# An antibody Fv against the strands and loops of a UPF0235 protein

The surface covered by this antibody Fv combined β-strands, a loop and parts of helices, with charged side chains beside hydrophobic ones. It belonged to UPF0235 protein DCX07_04440, from Planctomycetota. All structures and binding outcomes here are predictions, with no measurements behind them.

Target sequence: MRQQAGGVVVAVKAVPGASRDRVVGVLGDCLKIATSTAAEKGKANRALAAALADVLGVSPKSVELVSGPTSPRKEFLVTGLSADEARRRLTEA

Starting design: VH: QVQLVQSGAEVKKPGASVKVSCKAFGYTIGDNHLHWVRQAPGQGLEWVGWIFRRDDDTNYAQKFQGRVTMTRDTSISTAYMELSRLRSDDTAVYYCARYKLMIQGFDIWGQGTMVTVSS VL: DIQMTQSPSSVSASVGDRVTIACRASESISSYLNWYQQRPGKAPQLLIYAASRLQSGVPSRFSGSGSGTDFTLTINSLQPEDFATYYCQQSYNEVVTFGGGTKLEIK

The two are predicted to dock like this:
Amino acid sequence: MRQQAGGVVVAVKAVPGASRDRVVGVLGDCLKIATSTAAEKGKANRALAAALADVLGVSPKSVELVSGPTSPRKEFLVTGLSADEARRRLTEA
Amino acid sequence: QVQLVQSGAEVKKPGASVKVSCKAFGYTIGDNHLHWVRQAPGQGLEWVGWIFRRDDDTNYAQKFQGRVTMTRDTSISTAYMELSRLRSDDTAVYYCARYKLMIQGFDIWGQGTMVTVSS
Amino acid sequence: DIQMTQSPSSVSASVGDRVTIACRASESISSYLNWYQQRPGKAPQLLIYAASRLQSGVPSRFSGSGSGTDFTLTINSLQPEDFATYYCQQSYNEVVTFGGGTKLEIK
């Protein structure tokens, strides 16, 4: 995770084949998110953002894709949350 | 200070059901995924399944699908595993274990509950 | 599902020895491999996570290494309290699998 003005950038690795979208672990410096949504890129990206918002305890509206719309490795900006607080919430989850 | 405390040993006949409880102290049980792992006498560890953090969704190992139900009552900080249609090869110690995302594994285990299935 | 193979199934060693235990995954799990210690009659306890990171309170004589499919646990200068069974574990996908275990007997 890296700090930016107004929020934190979180790296995500999308892992296919899940029955439901959820954060399942950590892969290097990024979150591993399993997804059931494979057919449409925009829908899959929204599902990943929602899963990230849930684990961090923020509104889905606070989570914006900023890199990798067609890549299994993506980056999301989470507004209104510091990198330290994001790490703390993930460490506790 | 964090611990998981499980219900006591059970002796059951084939065809019966057993419900094992797992009470969390020092943390809120719904904040983490909770897994169940069993160990037959003299054998290794076998994963049974898990109940997801913050909701009641579950994922079970294929061999237990249709026989196991995992639930949680957050008002009393307690999770449950119920195994039905018991047979002798279900005799094992059943553990609950707290899952941590950053570990991708189990940092706190219950003490285990021996379930013996015999005629 | 990812199968985990441990070797050896048992080992006998003396206090002060170095012991190495191997774990192999049937497909790459990157570095997301954990080790547990289980003393007789007790629940397993987390020893190492992410292949090489020591859990809090674990003595430094324990170390882990590996990535991809091949992993090792090393105990330097074996102590009497290290008599236990050791398990590797992965949850790289949604399914958790354990190795078959390695029983360490102290001579």
């Amino acid at each position: 995770m890296r700090q930016q003005a107004g929020g934190v950038v979180v790296a995500v690795k999308a892992v296919p084949g899940a029955s439901r979208d959820r954060v399942v672990g950590v892969l290097g410096d990024c979150l591993k998110i399993a997804t059931s949504t494979a057919a449409e890129k925009g829908k899959a990206n929204r599902a990943l953002a929602a899963a990230l918002a849930d684990v961090l305890g923020v509104s889905p509206k606070s989570v914006e894709l900023v890199s990798g719309p067609t890549s299994p490795r993506k980056e999301f900006l989470v507004t209104g949350l510091s990198a330290d607080e994001a790490r703390r919430r993930l460490t506790e989850a | 200070q964090v611990q998981l405390v499980q219900s006591g040993a059970e002796v059951k006949k084939p065809g019966a059901s057993v419900k094992v409880s797992c009470k969390a102290f020092g943390y809120t049980i719904g904040d983490n995924h909770l897994h169940w792992v069993r160990q037959a006498p003299g054998q290794g560890l076998e994963w049974v399944g898990w109940i997801f953090r913050r909701d009641d969704d579950t994922n079970y190992a294929q061999k237990f699908q249709g026989r196991v139900t995992m639930t949680r009552d957050t008002s009393i900080s307690t999770a449950y595993m119920e195994l039905s249609r018991l047979r002798s090869d279900d005799t094992a110690v059943y553990y609950c274990a707290r899952y941590k995302l950053m570990i991708q594994g189990f940092d706190i285990w219950g003490q285990g509950t021996m379930v013996t299935v015999s005629s | 599902d990812i199968q985990m193979t441990q070797s050896p199934s048992s080992v006998s060693a003396s206090v002060g020895d170095r012991v190495t235990i191997a774990c192999r995954a049937s497909e790459s799990i990157s570095s997301y491999l954990n080790w547990y210690q289980q003393r007789p009659g007790k629940a397993p306890q987390l020893l190492i996570y992410a292949a090489s990171r020591l859990q809090s309170g674990v003595p430094s004589r324990f170390s882990g290494s590996g990535s991809g499919t091949d992993f090792t646990l090393t105990i330097n200068s074996l102590q009497p309290e290290d008599f236990a069974t050791y398990y590797c574990q992965q949850s790289y996908n949604e399914v958790v699998t354990f190795g078959g275990g390695t029983k360490l007997e102290i001579k």

Residues are numbered sequentially along each chain, not by an antibody scheme, and binder residues are marked VH or VL. Each step modified the working design, the best variant up to that point.

## VH CDR2 and CDR3

Changing VH Arg54 to Asp was disfavored by the calculation and was not kept. The arginine had no steady target contact, and the variant could not be placed reliably, so the contacts did not explain the result.

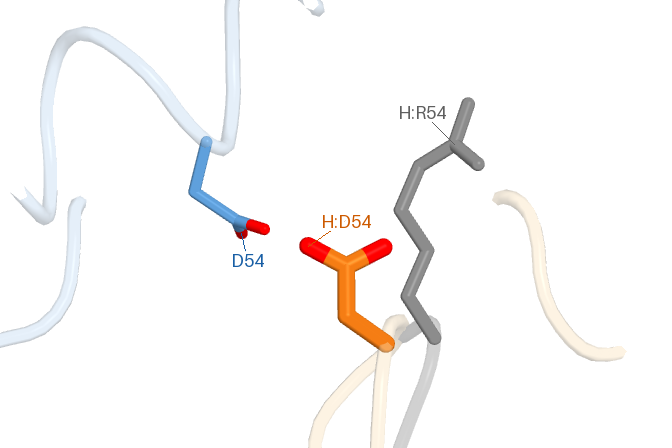
VH Arg54 to Asp with target Asp54, showing the old side chain in gray, the new one in orange and the target in blue. In every panel, a dashed line is a polar contact in that particular model; the text goes by what most predictions agree on, which may be fewer bonds.

With VH Lys100 to His, computed binding went down sharply, and lysine stayed. It had donated a hydrogen bond to the backbone of target Thr91, whereas the variant's binding geometry was uncertain. Histidine is shorter and mostly uncharged, so reach or charge may have mattered.

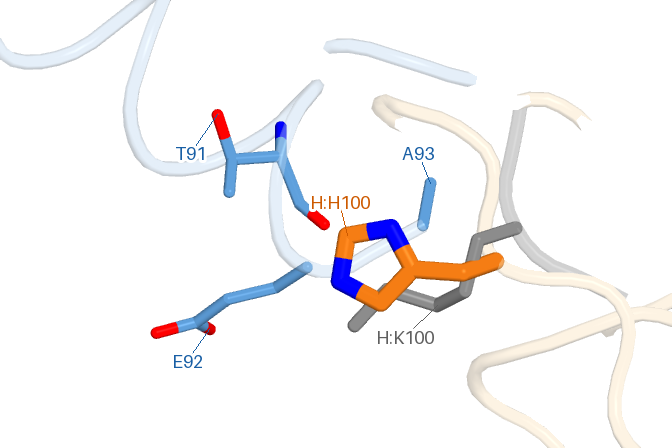
VH Lys100 to His, laid onto the earlier design's pose, with target Thr91, Glu92 and Ala93.

VH Leu101 to Ile outperformed the start by a wide margin in silico and gave the new working design. Both isomers lay against target Val23, Val24, Gly25 and Ala93 and shared a backbone hydrogen bond with that alanine. The differences appeared elsewhere: VH His33 bonded to the backbone of target Val23, VH Trp50 met target Val24, and VH Phe52 met target Ala18. Branching closer to the backbone may have seated the loop, and its neighbors, more snugly.

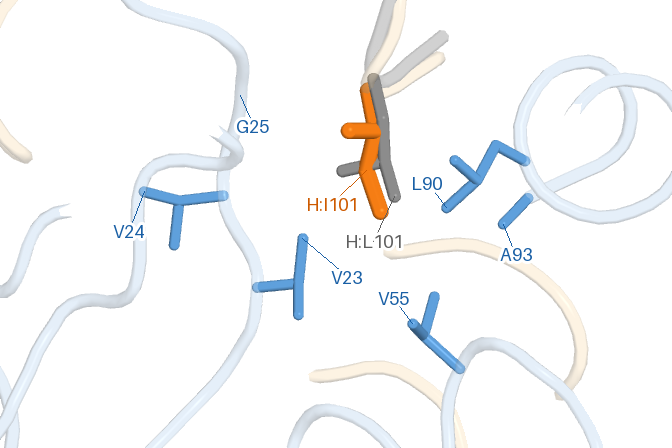
VH Leu101 to Ile among target Val23, Val24, Gly25 and Ala93.

## Around target Arg22 and the preceding loop

Together, VH Asp31 to Ser and VH Phe52 to Tyr left computed binding about level, and neither was adopted. Either residue at VH 31 only grazed target Ala93. The tyrosine preserved the ring's contact with target Arg22 but lost the one with target Ala18.

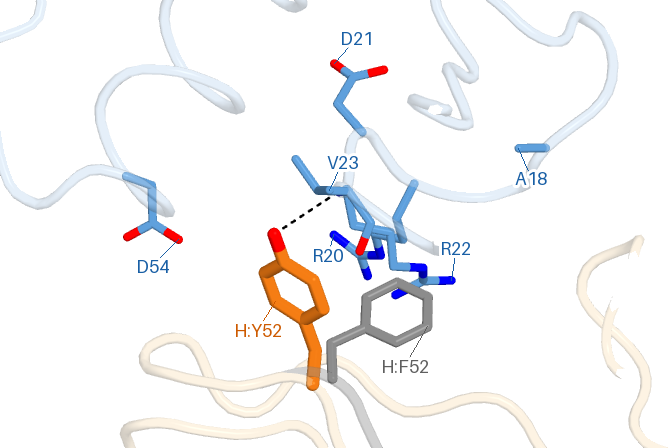
VH Phe52 to Tyr with target Ala18, Arg20 and Arg22.

VH His33 to Glu was favored by the calculation and carried forward. Histidine's hydrogen bond to the backbone of target Val23 gave way to packing and a salt bridge with target Arg22, while VH Asp57 lost its own bridge to that arginine. VH Trp50 and VH Phe52 left target Val24 and Ala18, respectively, and both now lay against target Arg20 and Arg22. The gain plausibly reflected arginine's liking for a carboxylate partner with aromatic rings alongside.

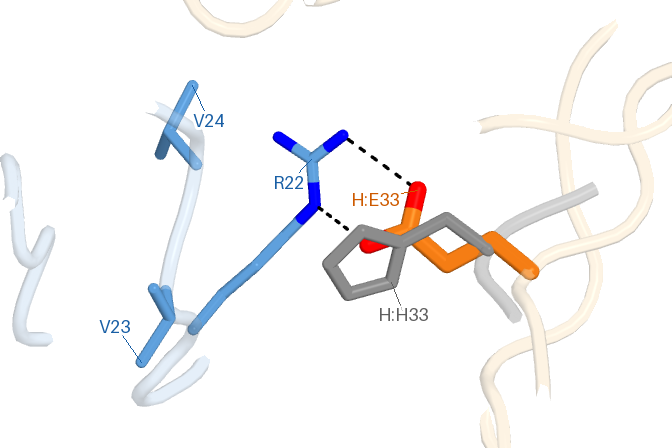
VH His33 to Glu with target Arg22, Val23 and Val24.

When VL Tyr32 to Asn was combined with VL Glu94 to Leu, computed binding went up, and both entered the working design. The tyrosine had rested on target Val26 and Leu27 and bonded to the backbone of target Gly28; asparagine only brushed the surface. The glutamate had touched target Ala18 and hydrogen-bonded to target Ser19, whereas leucine nestled among target Val15, Ala18, Val24 and Ala34. Covering that hydrophobic patch is an attractive explanation, but neither substitution was tested alone.

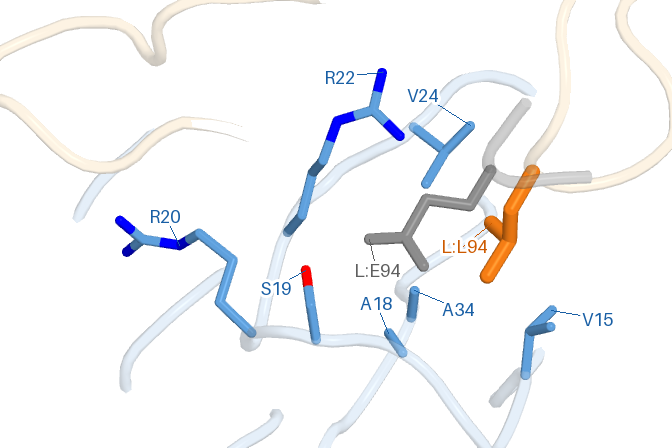
VL Glu94 to Leu with target Val15, Ala18, Ser19, Val24 and Ala34.

## VH CDR3 along the target's strand and C-terminal end

VH Ile101 to Tyr was computed to be strongly unfavorable, so isoleucine remained. The ring kept the contacts with target Val23 and Ala93, including the backbone bond, but exchanged target Gly25 for Val55. Although VH Arg53 gained a hydrogen bond, VH Tyr99 lost its bond to target Val24, and VH Glu33 and VL Leu94 lost some packing. The larger side chain probably pushed its neighbors out of register.

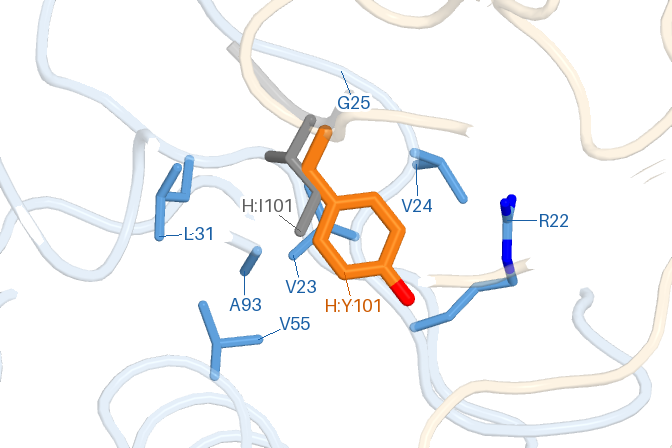
VH Ile101 to Tyr with target Val23, Gly25, Val55 and Ala93.

VH Tyr99 to Thr underperformed badly in silico and was set aside. Tyrosine had hydrogen-bonded to the backbone of target Val24, while threonine, presumably too short, found no steady partner. New hydrogen bonds formed elsewhere, but the salt bridge from VH Glu33 to target Arg22 disappeared, as did the contact of VH Trp50 with target Arg20.

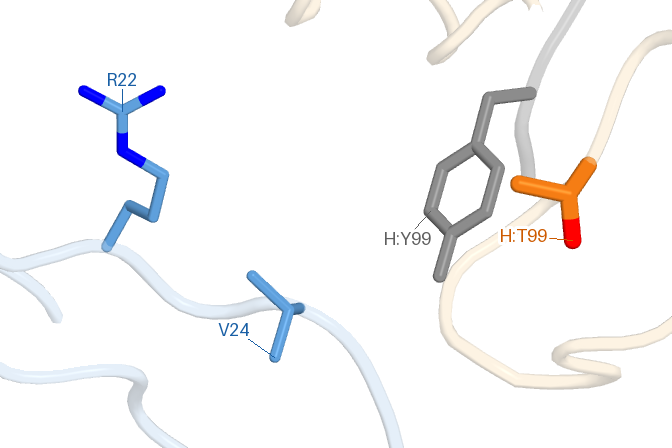
VH Tyr99 to Thr with target Arg22 and Val24.

Pairing VH Lys100 to Arg with VH Gln104 to Asn made little difference to computed binding, and the working design stood. Lysine had by now settled against target Glu92; arginine formed a salt bridge there and bonded to the backbone of target Thr91. Asparagine retained glutamine's hydrogen bond to the backbone of target Val26 but lost its packing against target Gly25 and Val26. Both changes may have been harmless, or their effects may have canceled.

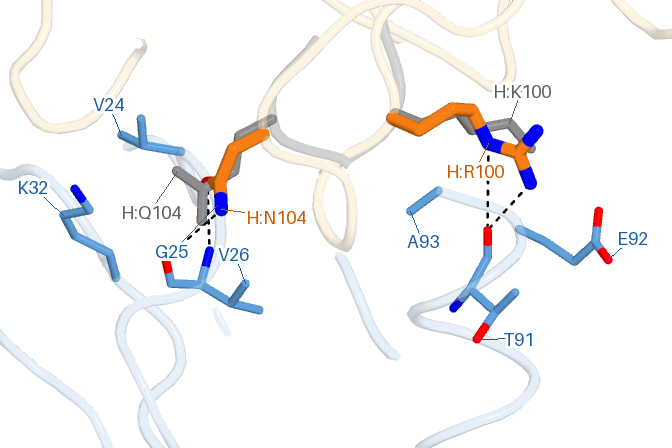
VH Lys100 to Arg and VH Gln104 to Asn with target Gly25, Val26, Thr91 and Glu92.

VH Lys100 to Trp was heavily disfavored by the calculation and was dropped. The indole gave up target Glu92 and merely skimmed target Thr91 and Ala93, and new contacts from VH Asn32 and VH Met102 did not compensate. As with histidine, the loss of a flexible, positive side chain was a likely cause.

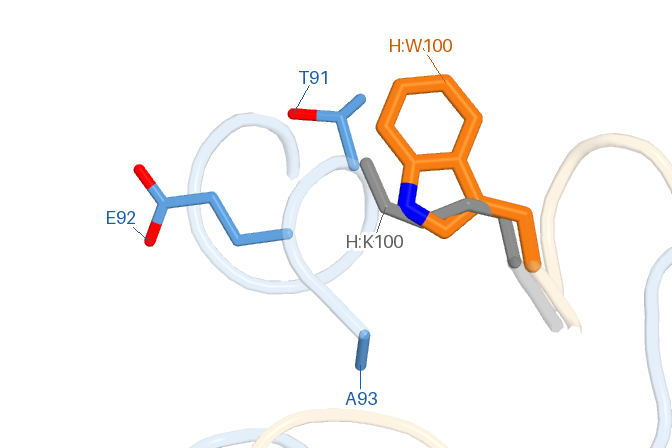
VH Lys100 to Trp with target Thr91, Glu92 and Ala93.

## The target's charged side chains

After VH Asp57 to Met and VL Tyr92 to Glu, computed binding fell steeply, and neither was retained. Methionine still touched target Arg20 but could not replace aspartate's salt bridge. Glutamate formed a bridge to target Lys32, while the backbone hydrogen bond to that lysine and the ring's contact with target Leu27 were lost. The new charge pair apparently did not cover these losses, though the cost could not be assigned to either site.

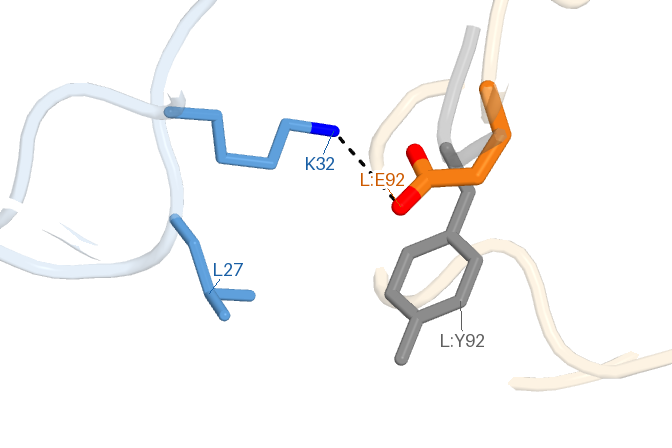
VL Tyr92 to Glu with target Leu27 and Lys32.

The variant with VH Arg53 to His and VH Gln104 to Trp greatly underperformed in silico and went no further. Histidine reduced a salt bridge with target Asp54 to a hydrogen bond and lost touch with target Val55. Tryptophan kept glutamine's contacts and spread onto target Val24 and Lys32, while VH Ile101 gained contacts with target Val26. Either the lost charge or the added bulk could have outweighed this extra packing.

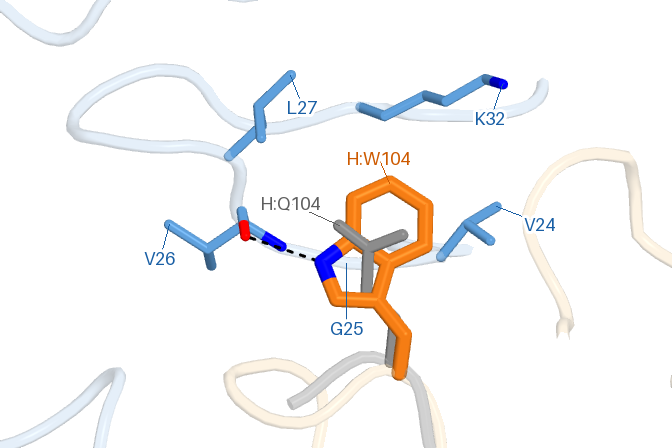
VH Gln104 to Trp with target Val24, Gly25, Val26 and Lys32.

VH Lys100 to Asn was computed to be very unfavorable, and lysine again stayed. Asparagine hydrogen-bonded to the backbone of target Thr91, as lysine had at the start, but no longer lay against target Glu92. That bond alone therefore seemed insufficient, pointing again to length and positive charge.

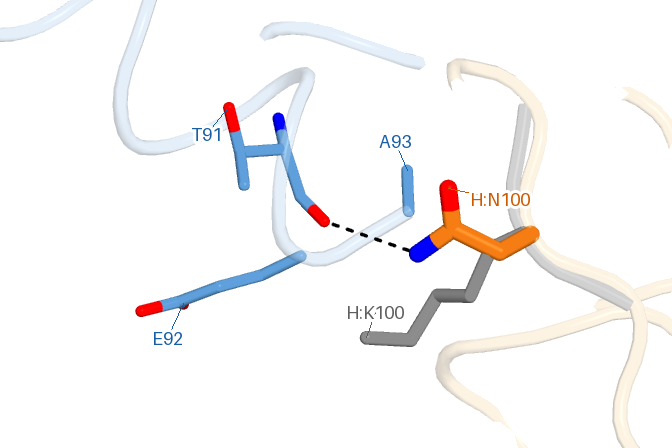
VH Lys100 to Asn with target Thr91, Glu92 and Ala93.

## VH CDR2 and the VL loops, from target Arg20 to Lys32

Combining VH Phe52 to Glu with VL Asn32 to Lys sent computed binding far down, leaving the working design unchanged. Phenylalanine had lain against target Arg20 and Arg22; glutamate touched the former and formed a salt bridge with the latter. Lysine replaced asparagine's faint contacts with packing against target Val26 and a bond to its backbone. Meanwhile, VH Glu33 and VH Trp50 lost some packing against the arginines.

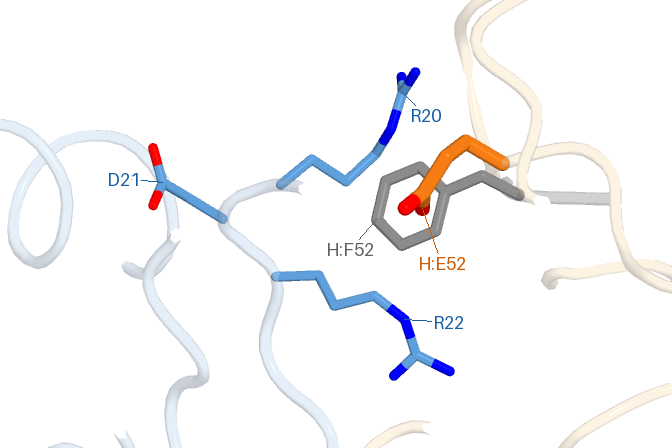
VH Phe52 to Glu in the paired variant, with target Arg20, Asp21 and Arg22.

On its own, VH Phe52 to Glu was also strongly disfavored by the calculation and was discarded, so the VL change was not needed for a large drop. The bridge to target Arg22 formed again, but VH Glu33, VH Trp50 and VL Leu94 each lost packing. With VH Glu33 already paired to that arginine, another carboxylate was probably worth less than the ring it replaced.

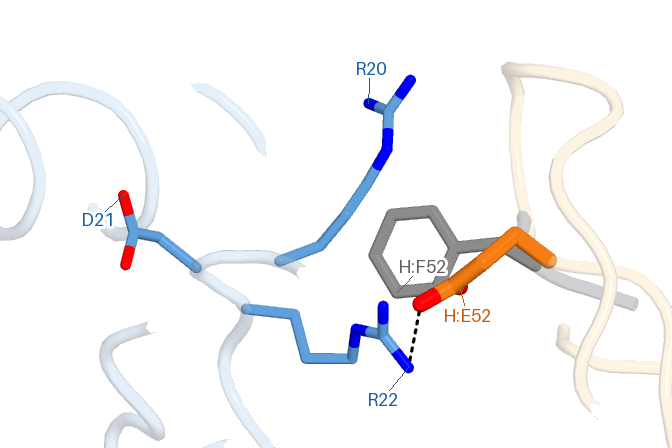
VH Phe52 to Glu alone, with target Arg20, Asp21 and Arg22.

VH Phe52 to Leu with VH Tyr99 to Phe underperformed in silico and was not taken up. Leucine still contacted target Arg20 and Arg22. Lacking a hydroxyl, VH Phe99 lost the hydrogen bond to the backbone of target Val24 and made only glancing contacts. That bond, the aromatic ring at VH 52, or both may have mattered.

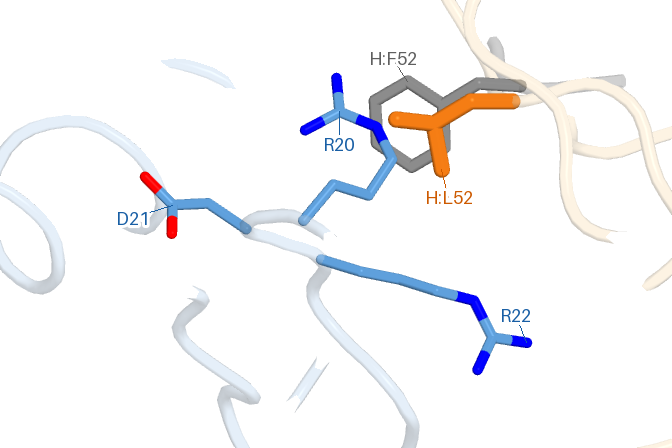
VH Phe52 to Leu with target Arg20, Asp21 and Arg22.

VL Ser91 to Asn was computed to be roughly neutral, and serine was kept. Its backbone hydrogen bond to target Lys32 gave way to light contacts with target Arg22, Val24 and Lys32, suggesting that the bond contributed little.

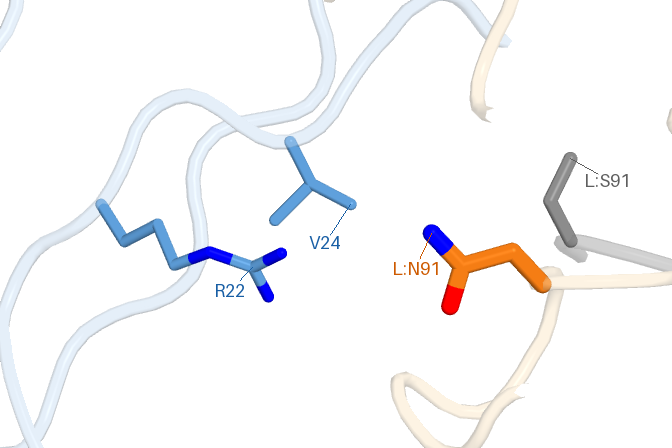
VL Ser91 to Asn with target Arg22 and Val24.

## The whole interface

The best design of the series carried VH His33 to Glu, VH Leu101 to Ile, VL Tyr32 to Asn and VL Glu94 to Leu. It far outperformed the start in silico, and its interface was predicted with confidence.

Final design: VH: QVQLVQSGAEVKKPGASVKVSCKAFGYTIGDNELHWVRQAPGQGLEWVGWIFRRDDDTNYAQKFQGRVTMTRDTSISTAYMELSRLRSDDTAVYYCARYKIMIQGFDIWGQGTMVTVSS VL: DIQMTQSPSSVSASVGDRVTIACRASESISSNLNWYQQRPGKAPQLLIYAASRLQSGVPSRFSGSGSGTDFTLTINSLQPEDFATYYCQQSYNLVVTFGGGTKLEIK

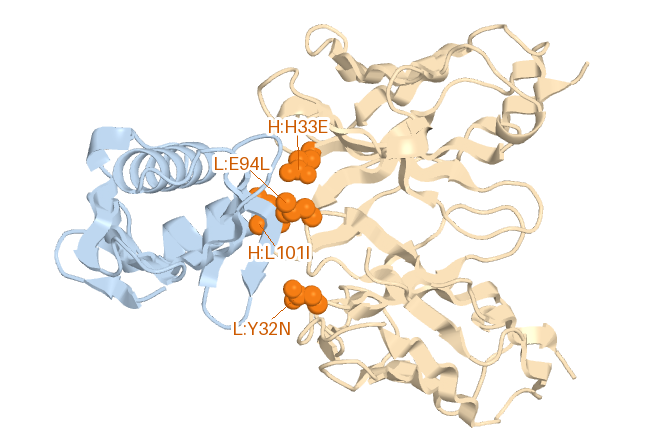
The final complex, with the target in pale blue, the binder in pale orange and side chains that differ from the start as orange spheres.

Along the target's strand from Val23 to Val26, the predictions favored isoleucine at VH 101 over leucine or bulky tyrosine, and a tyrosine at VH 99 able to reach the backbone. Around target Arg20 and Arg22, they favored a carboxylate at VH 33 and an aromatic ring at VH 52. Near target Glu92, they preferred a long, positive side chain at VH 100.

Paired substitutions gave less certain support for a hydrophobic residue at VL 94, tyrosine at VL 92, and the salt bridges of VH Arg53 and VH Asp57. The clearest things to avoid, by these predictions, were an acid at VH 52, a short side chain at VH 99, a neutral one at VH 100 and a large ring at VH 101, even when they brought new contacts.